# Nanobody design against a Streptomyces family I36 peptidase inhibitor

The target was a Streptomyces protein of peptidase inhibitor family I36.

Target sequence: MKPRLLALVGATVMAILPLTTAQPASAATRCPQNYACSWTSANFEGTRRLQNNSSGCNPFSGRSVSNQTGRLITIYRDESCYGDRIDIRTGHYSANTPWRFKSVAVWG

Starting nanobody, numbered sequentially rather than by an antibody scheme: EVQLVESGGGVVQPGGSLRLSCAASGFTFSDYIMYWYRQAAGIERELIASIRSSGLAHYVDSVKGRFTISRDNSENTMYLQMNSLRAEDTGLYYCTAGKARGPYRPGRRDFYWGQGTLVTVSS

Backbone model:
Amino acid sequence: MKPRLLALVGATVMAILPLTTAQPASAATRCPQNYACSWTSANFEGTRRLQNNSSGCNPFSGRSVSNQTGRLITIYRDESCYGDRIDIRTGHYSANTPWRFKSVAVWG
Amino acid sequence: EVQLVESGGGVVQPGGSLRLSCAASGFTFSDYIMYWYRQAAGIERELIASIRSSGLAHYVDSVKGRFTISRDNSENTMYLQMNSLRAEDTGLYYCTAGKARGPYRPGRRDFYWGQGTLVTVSS
Repeated sequence: MKPRLLALVGATVMAILPLTTAQPASAATRCPQNYACSWTSANFEGTRRLQNNSSGCNPFSGRSVSNQTGRLITIYRDESCYGDRIDIRTGHYSANTPWRFKSVAVWG
Repeated sequence: EVQLVESGGGVVQPGGSLRLSCAASGFTFSDYIMYWYRQAAGIERELIASIRSSGLAHYVDSVKGRFTISRDNSENTMYLQMNSLRAEDTGLYYCTAGKARGPYRPGRRDFYWGQGTLVTVSS
């Protein structure tokens, strides 16, 4: 009487790692028109957050970003639109920002 | 030592105009993007405008068309011309600077604030 369940450890590992298959890569990179989108991970992966195109400074964090607002946006390394910054023209994106951004200015 | 000194605030009626100045020292002014923020009582500071060293300016919707940001790199001074002022424009106005070029330096703050200049728009 020897438990044979230990021989199937390999199948258990696959079930843990790729639960992101419920969110297709193309859907994760989409950003609706009139929004800017951030993702928690590079390459438009992880949790997506939306920023509408109302002008102003807002919390907005991530490692990848897409600007579909119709406006210029600036992402900032620090909160409240301070510190290092990157301008992103409408229709443009960054798959891997050089740092994690924490805020966004949407310009009018 | 970095200094930013705002001036030109005052009391005006709705529809009036004011011109604010921001005198800067202690850094190479032309390397910096300059910003105007404002703060009404009980509210966090809000970004309202920016200007690059080239003179390229951007505004938030609430001031676009009424305010004009400008700079004179030879005088190390930034300006805000405020026209068609409204009661909701009342607040402390602050300038600040963000480096346009050069390496980010960990532990160094780019958030230098003066005491601000007060703008009161009242009927």

All structures and outcomes here were computational predictions, and none was measured at the bench.

## 1. Binder positions 50, 58 and 104

Combining p.Ser50Phe, p.His58Ala and p.Tyr104Trp decreased predicted affinity relative to the starting template (the template being the best design so far). In CDR2, Ser50 and His58 had rested against target Trp107, with His58 also reaching target Leu72, while Tyr104 in CDR3 had lain against target Arg77 and Asp84. The variant could not be placed reliably. Crowding at position 50 or lost packing at 58 may have contributed.

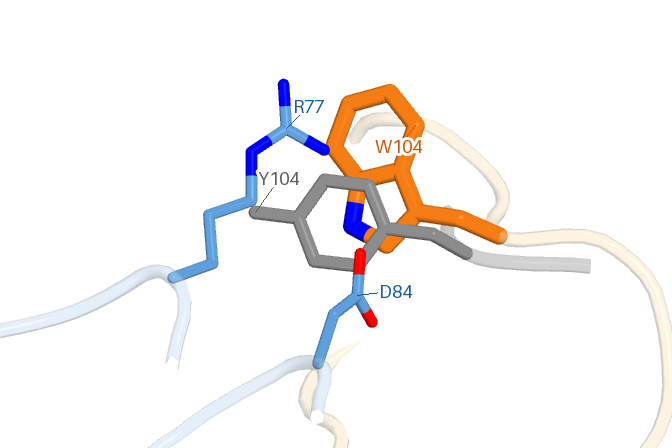
The p.Tyr104Trp change near target Arg77 and Asp84, with the old side chain gray, the new one orange and target residues blue. These views use one predicted model apiece and draw its polar contacts as dashes; only those that persist from model to model count as bonds in the text.

## 2. Binder positions 35 and 52

The pair p.Tyr35Phe and p.Arg52Ala gave a predicted loss. Alanine removed the salt bridge from Arg52 in CDR2 to target Asp87, and the binder shifted. In CDR1, Tyr35 had grazed target Tyr76 and Arg85, whereas Phe35 sat against target Ser55 and Gly56. Binder Arg101 met target Arg85, and binder Tyr104 left target Asp84. The salt bridge may have helped hold the original orientation.

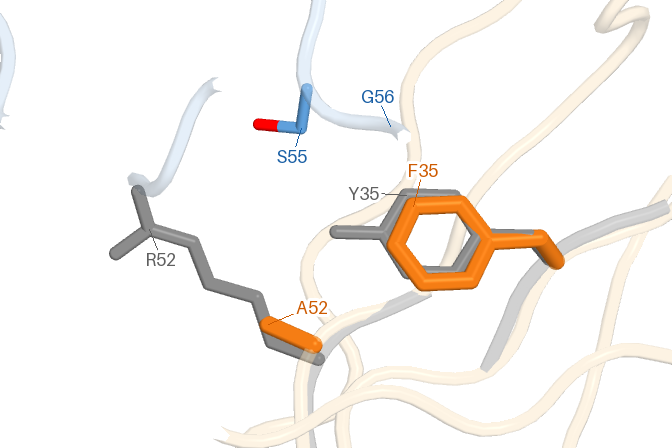
The p.Tyr35Phe and p.Arg52Ala changes with target Ser55 and Gly56, the old binder overlaid on the new pose.

## 3. Binder positions 50 and 59

With p.Ser50Phe and p.Tyr59Arg, both in CDR2, predicted affinity decreased sharply. Ser50 had touched target Trp107, and Tyr59 had made a backbone-to-backbone hydrogen bond with target Gly108. No dependable binding geometry emerged. Both variants carrying Phe50 lost ground, suggesting limited room for a ring there, although neither tested it alone.

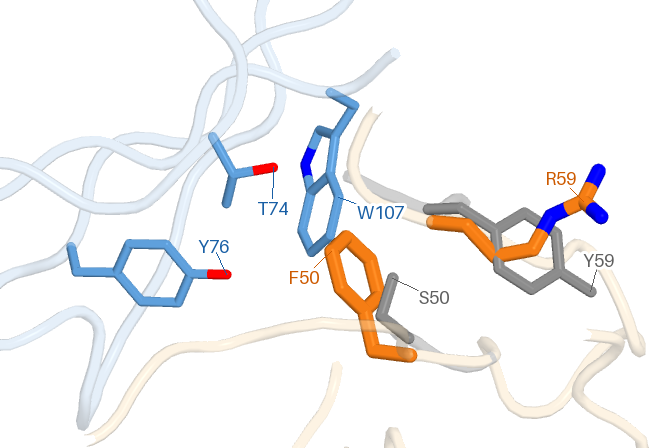
The p.Ser50Phe and p.Tyr59Arg variant overlaid on the earlier pose, with target Thr74, Tyr76 and Trp107.

## 4. Binder positions 52, 54 and 103

A large predicted loss followed p.Arg52Phe, p.Ser54Val and p.Pro103Tyr. Neither Ser54 in CDR2 nor Pro103 in CDR3 had engaged the target consistently, whereas Arg52 had paired with target Asp87. Phenylalanine cannot form that salt bridge, making it the likeliest cause, but the modelled complex was too uncertain to show new contacts.

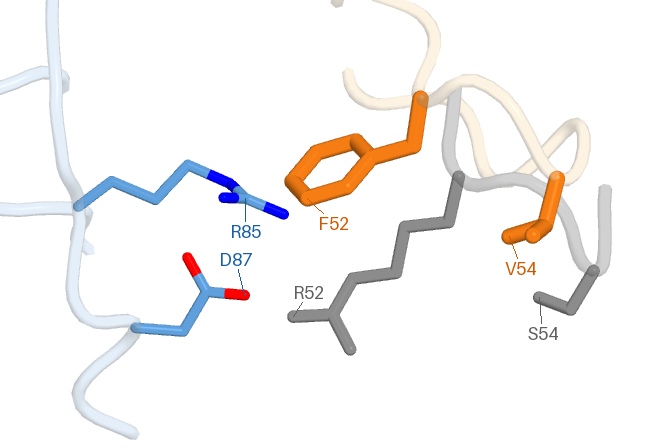
The p.Arg52Phe and p.Ser54Val changes near target Arg85 and Asp87.

## 5. Binder positions 59 and 104

Predicted affinity decreased with p.Tyr59Trp and p.Tyr104Ile. Trp59 kept the backbone hydrogen bond to target Gly108, which needs no particular side chain. Position 104 moved from target Arg77 and Asp84 to the more hydrophobic Ile86 and Trp99. Those partners suit isoleucine, so the contacts offered no clear explanation.

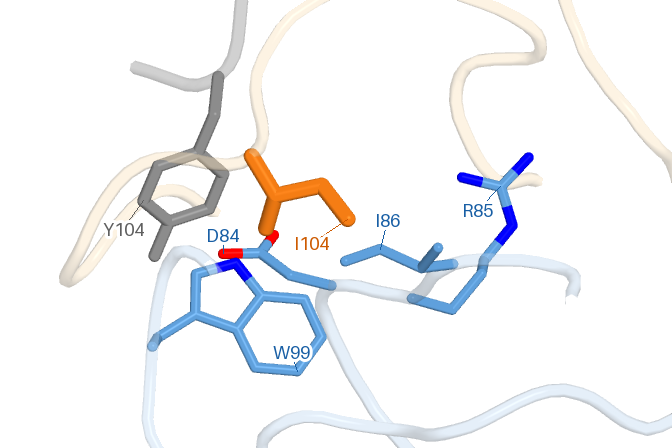
The p.Tyr104Ile change with target Asp84, Arg85, Ile86 and Trp99, the old binder overlaid on the new pose.

## 6. Binder position 35

On its own, p.Tyr35Leu produced a predicted loss. Tyr35 had only brushed target Tyr76 and Arg85, yet with leucine the binder's placement became uncertain. The tyrosine's ring or hydroxyl probably mattered more than those light contacts implied.

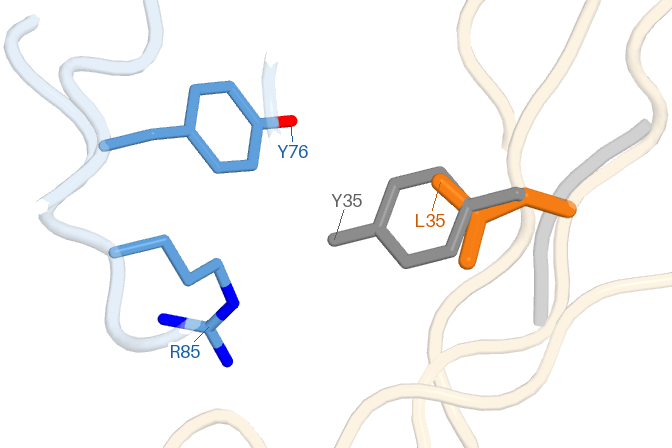
The p.Tyr35Leu variant overlaid on the earlier pose, with target Tyr76 and Arg85.

## 7. Binder positions 31 and 111

Together, p.Asp31Glu and p.Phe111Tyr increased predicted affinity, and this variant became the template. Position 31 in CDR1 had no lasting target contact before or after. In CDR3, Phe111 had leaned on target Tyr82, but Tyr111 had no consistent partner in this model. Binder Tyr104 also left target Asp84, and binder Arg52 approached the similarly charged target Arg85. These contacts did not account for the gain.

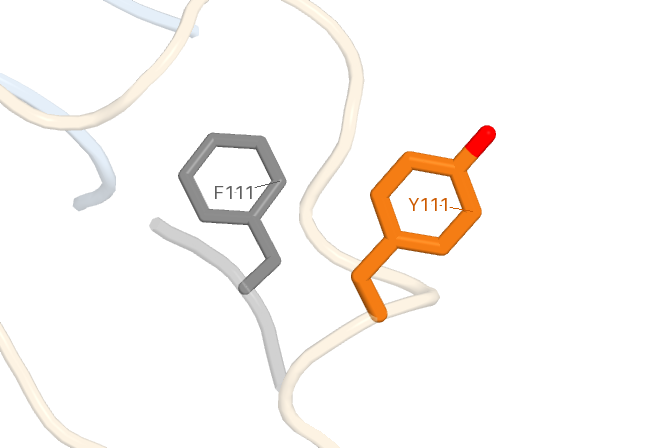
The p.Phe111Tyr change, the old binder overlaid on the new pose, with no target residue near enough to draw.

## 8. Binder position 58

The single change p.His58Asn decreased predicted affinity. His58 had spanned target Leu72 and Trp107, while Asn58 reached only the tryptophan. The smaller amide probably covered this hydrophobic patch less well than the flat imidazole ring.

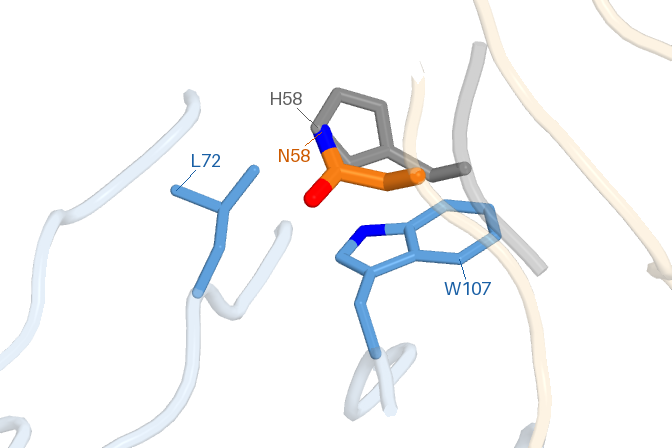
The p.His58Asn change beside target Leu72 and Trp107.

## 9. Binder positions 52, 55 and 103

Introducing p.Arg52Phe, p.Gly55Ser and p.Pro103Tyr brought a large predicted loss. Of the replaced residues, only Arg52 had held the target steadily, through its salt bridge to target Asp87. The variant found no trustworthy pose. As in variant 4, removing the arginine was a plausible cause, though both variants also carried Tyr103.

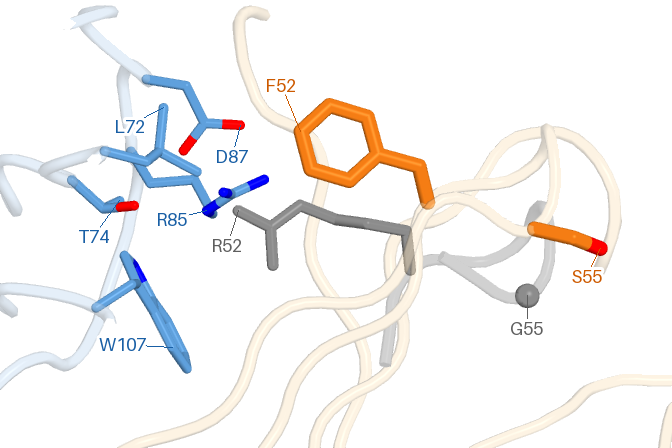
The p.Arg52Phe and p.Gly55Ser changes with target Leu72, Thr74, Arg85, Asp87 and Trp107.

## 10. Binder positions 59 and 106

For p.Tyr59Lys with p.Pro106Ser, the result was a predicted loss. Lys59 preserved the backbone bond to target Gly108, and Ser106 in CDR3 skimmed target Asp78. Binder Tyr104 and Arg108 gained packing against target Asp84 and Tyr82, respectively. The contacts left the loss unexplained, although replacing a rigid proline may have loosened the loop.

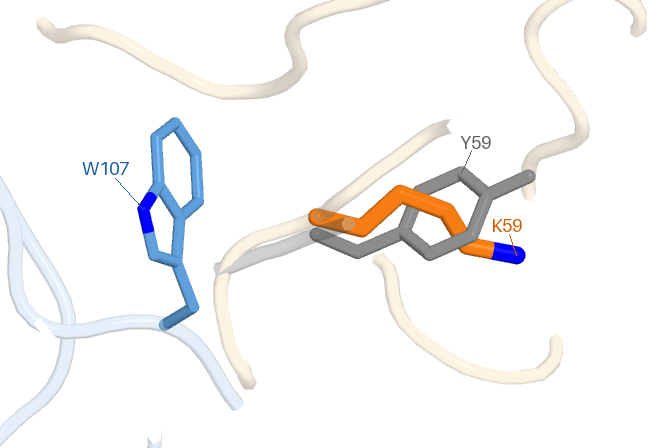
The p.Tyr59Lys change near target Trp107.

## 11. Binder position 33

The single change p.Ile33Asp gave a predicted gain and was carried into the template. Ile33 in CDR1 had simply lain against target Arg85, whereas Asp33 formed a salt bridge with it. Binder Arg52 also gained a hydrogen bond to target Thr74. A carboxylate probably suited this spot because it complemented the target arginine, and it may have eased that residue's repulsion of binder Arg52.

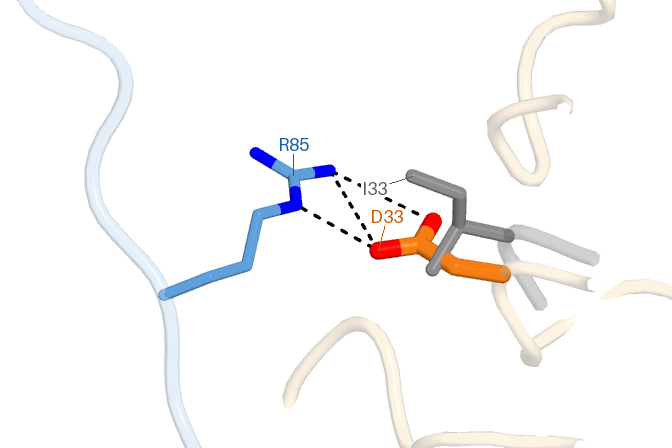
The p.Ile33Asp change beside target Arg85.

## 12. Binder positions 35 and 104

Predicted affinity decreased after p.Tyr35Phe and p.Tyr104Met. In the current template, Tyr35 both touched and hydrogen-bonded to target Tyr76. Phe35 packed against target Tyr76 and Arg85 but lacked the hydroxyl for that bond. Met104 gave up target Arg77 and only grazed target Asp84. Binder Lys99 gained a backbone hydrogen bond to target Arg85, while binder Arg52 drew away from that residue. Either the missing hydroxyl or the reduced CDR3 packing could have been responsible.

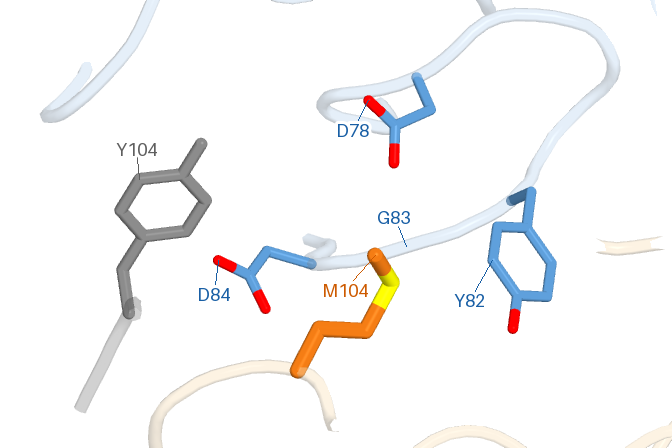
The p.Tyr104Met change with target Asp78, Tyr82, Gly83 and Asp84, the old binder overlaid on the new pose.

## 13. Binder positions 33 and 99

The pair p.Asp33Leu and p.Lys99Pro greatly decreased predicted affinity. Leu33 still touched target Arg85 but could not form the salt bridge. In CDR3, Pro99 settled against target Gly83, which Lys99 had scarcely reached. Binder Tyr35 lost its packing with target Tyr76, and binder Arg52 lost its bond to target Thr74 and its packing with target Arg85. This fitted a preference for an acid at 33, although proline may also have distorted CDR3.

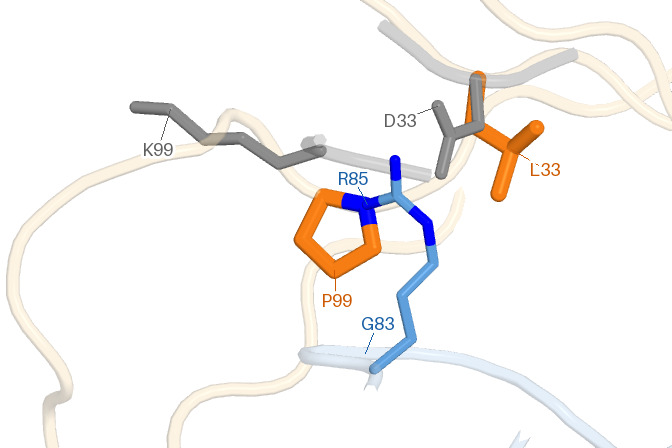
The p.Asp33Leu and p.Lys99Pro changes with target Gly83 and Arg85.

## 14. Binder position 101

With p.Arg101Ala, predicted affinity was essentially unchanged, and the template kept its arginine. Neither side chain at this CDR3 position made a persistent target contact, which probably explained the tolerance.

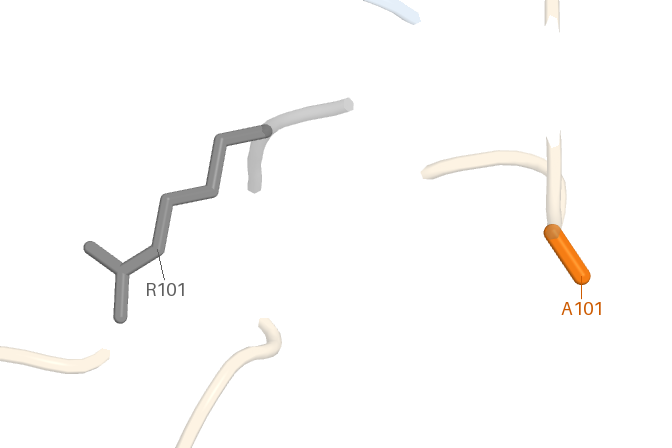
The p.Arg101Ala change, the old binder overlaid on the new pose, with no target residue close enough to show.

## 15. Binder positions 52, 104 and 111

The combination of p.Arg52Glu, p.Tyr104Arg and p.Tyr111Trp yielded a predicted loss. Glu52 formed a salt bridge with target Arg85, but lost the bond to target Thr74 and faced the negative target Asp87. Arg104 likewise paired with target Asp78 while lying near the positive target Arg77 and Lys102. Trp111 rested on target Tyr82, as Tyr111 did in this template.

Binder Tyr35 traded its hydrogen bond to target Tyr76 for packing with target Tyr82, and binder His58 left target Leu72. Neighboring like charges may have offset each new salt bridge.

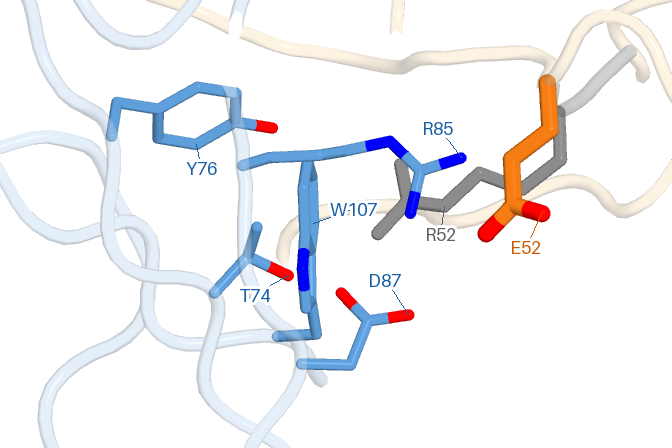
The p.Arg52Glu change with target Thr74, Tyr76, Arg85, Asp87 and Trp107.

## 16. Binder positions 56, 99 and 100

Predicted affinity increased with p.Leu56Ile, p.Lys99Leu and p.Ala100Tyr, and all three entered the template. Position 56 in CDR2 had no stable target contact either way, and Leu99 lost the lysine's faint touch on target Gly83. In CDR3, where Ala100 had lacked a partner, Tyr100 packed against target Asp78 and hydrogen-bonded to it. The tyrosine's reach and polar tip offered a plausible explanation, but no variant isolated it.

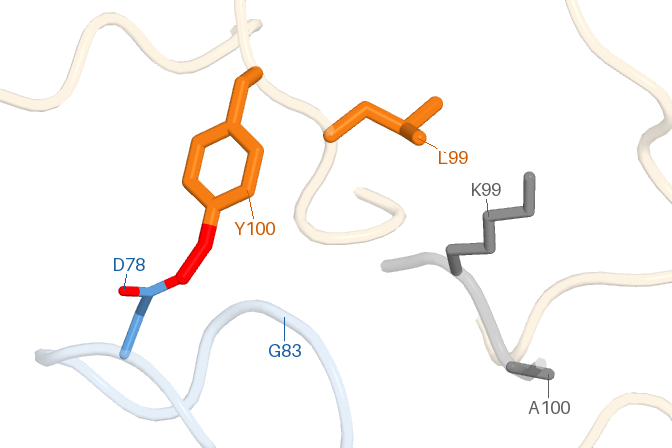
The p.Ala100Tyr and p.Lys99Leu changes with target Asp78 and Gly83, the old binder overlaid on the new pose.

## 17. Binder position 52

By itself, p.Arg52His caused a large predicted loss. Arg52 had bridged to target Asp87, hydrogen-bonded to target Thr74 and lain along target Arg85. His52 instead hydrogen-bonded to target Asp87 and packed against it and target Leu72 and Trp107, and the binder shifted.

Binder Asp33, Ser53 and Ile56 gained contacts with target Tyr76, Arg85 and Trp107, respectively. However, binder Tyr35 lost its hold on target Tyr76, and framework Tyr37 lost its bond to the backbone of target Ser80. Histidine, shorter and mostly neutral, apparently could not anchor the same arrangement.

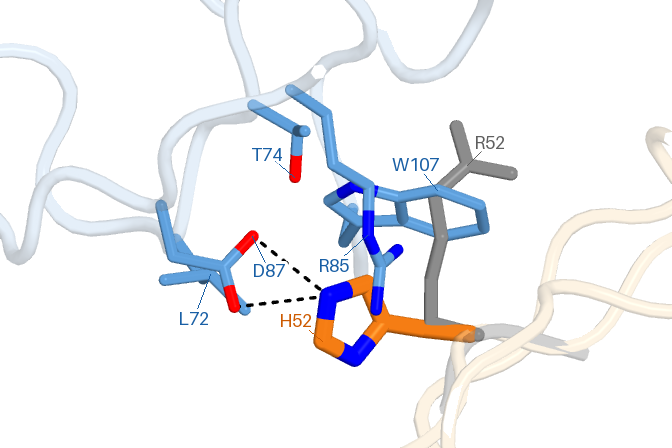
The p.Arg52His change with target Leu72, Thr74, Arg85, Asp87 and Trp107, the old binder overlaid on the new pose.

## The resulting design

Variant 16 was the best overall, with a large predicted gain over the start and a confidently modelled interface. It carried p.Asp31Glu, p.Ile33Asp, p.Leu56Ile, p.Lys99Leu, p.Ala100Tyr and p.Phe111Tyr.

Final sequence: EVQLVESGGGVVQPGGSLRLSCAASGFTFSEYDMYWYRQAAGIERELIASIRSSGIAHYVDSVKGRFTISRDNSENTMYLQMNSLRAEDTGLYYCTAGLYRGPYRPGRRDYYWGQGTLVTVSS

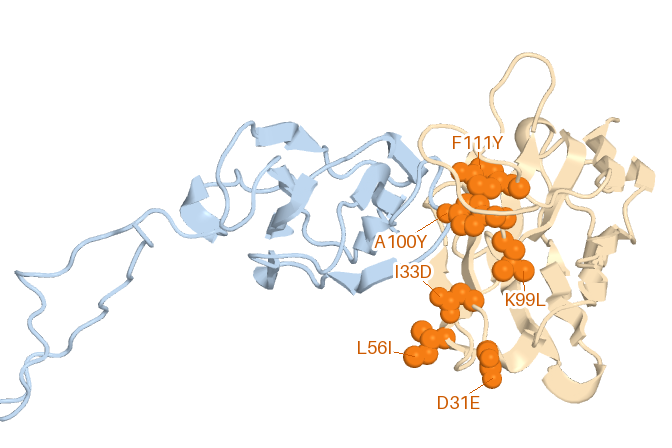
The whole final complex, with the target pale blue, the binder pale orange and side chains that differ from the start as orange spheres.

## What this target wanted from a binder

The predictions favored complementary charges along the target strand bearing Arg85 and Asp87: aspartate at binder position 33 and arginine at 52. They also favored tyrosine at 35 against target Tyr76, and histidine at 58 across target Leu72 and Trp107. Single changes supported each of these preferences. Tyrosines at 100 and 111, facing target Asp78 and Tyr82, were favored only alongside other changes.

The framework also carried part of the modelled interface, though these positions were never varied. Binder Leu47 and Val60 packed against target Trp107, and binder Asp61 paired with target Arg71. Binder Tyr37, Lys64 and Trp113 hydrogen-bonded to target Ser80, Gly108 and Tyr82, respectively.

The predictions argued most clearly against replacing binder Arg52, followed by putting a hydrophobic residue at 33 or giving up Tyr35 or His58. Phenylalanine at 50, replacements for Tyr59 or Tyr104, and new salt bridges beside like charges also accompanied predicted losses, but were only tested in combination.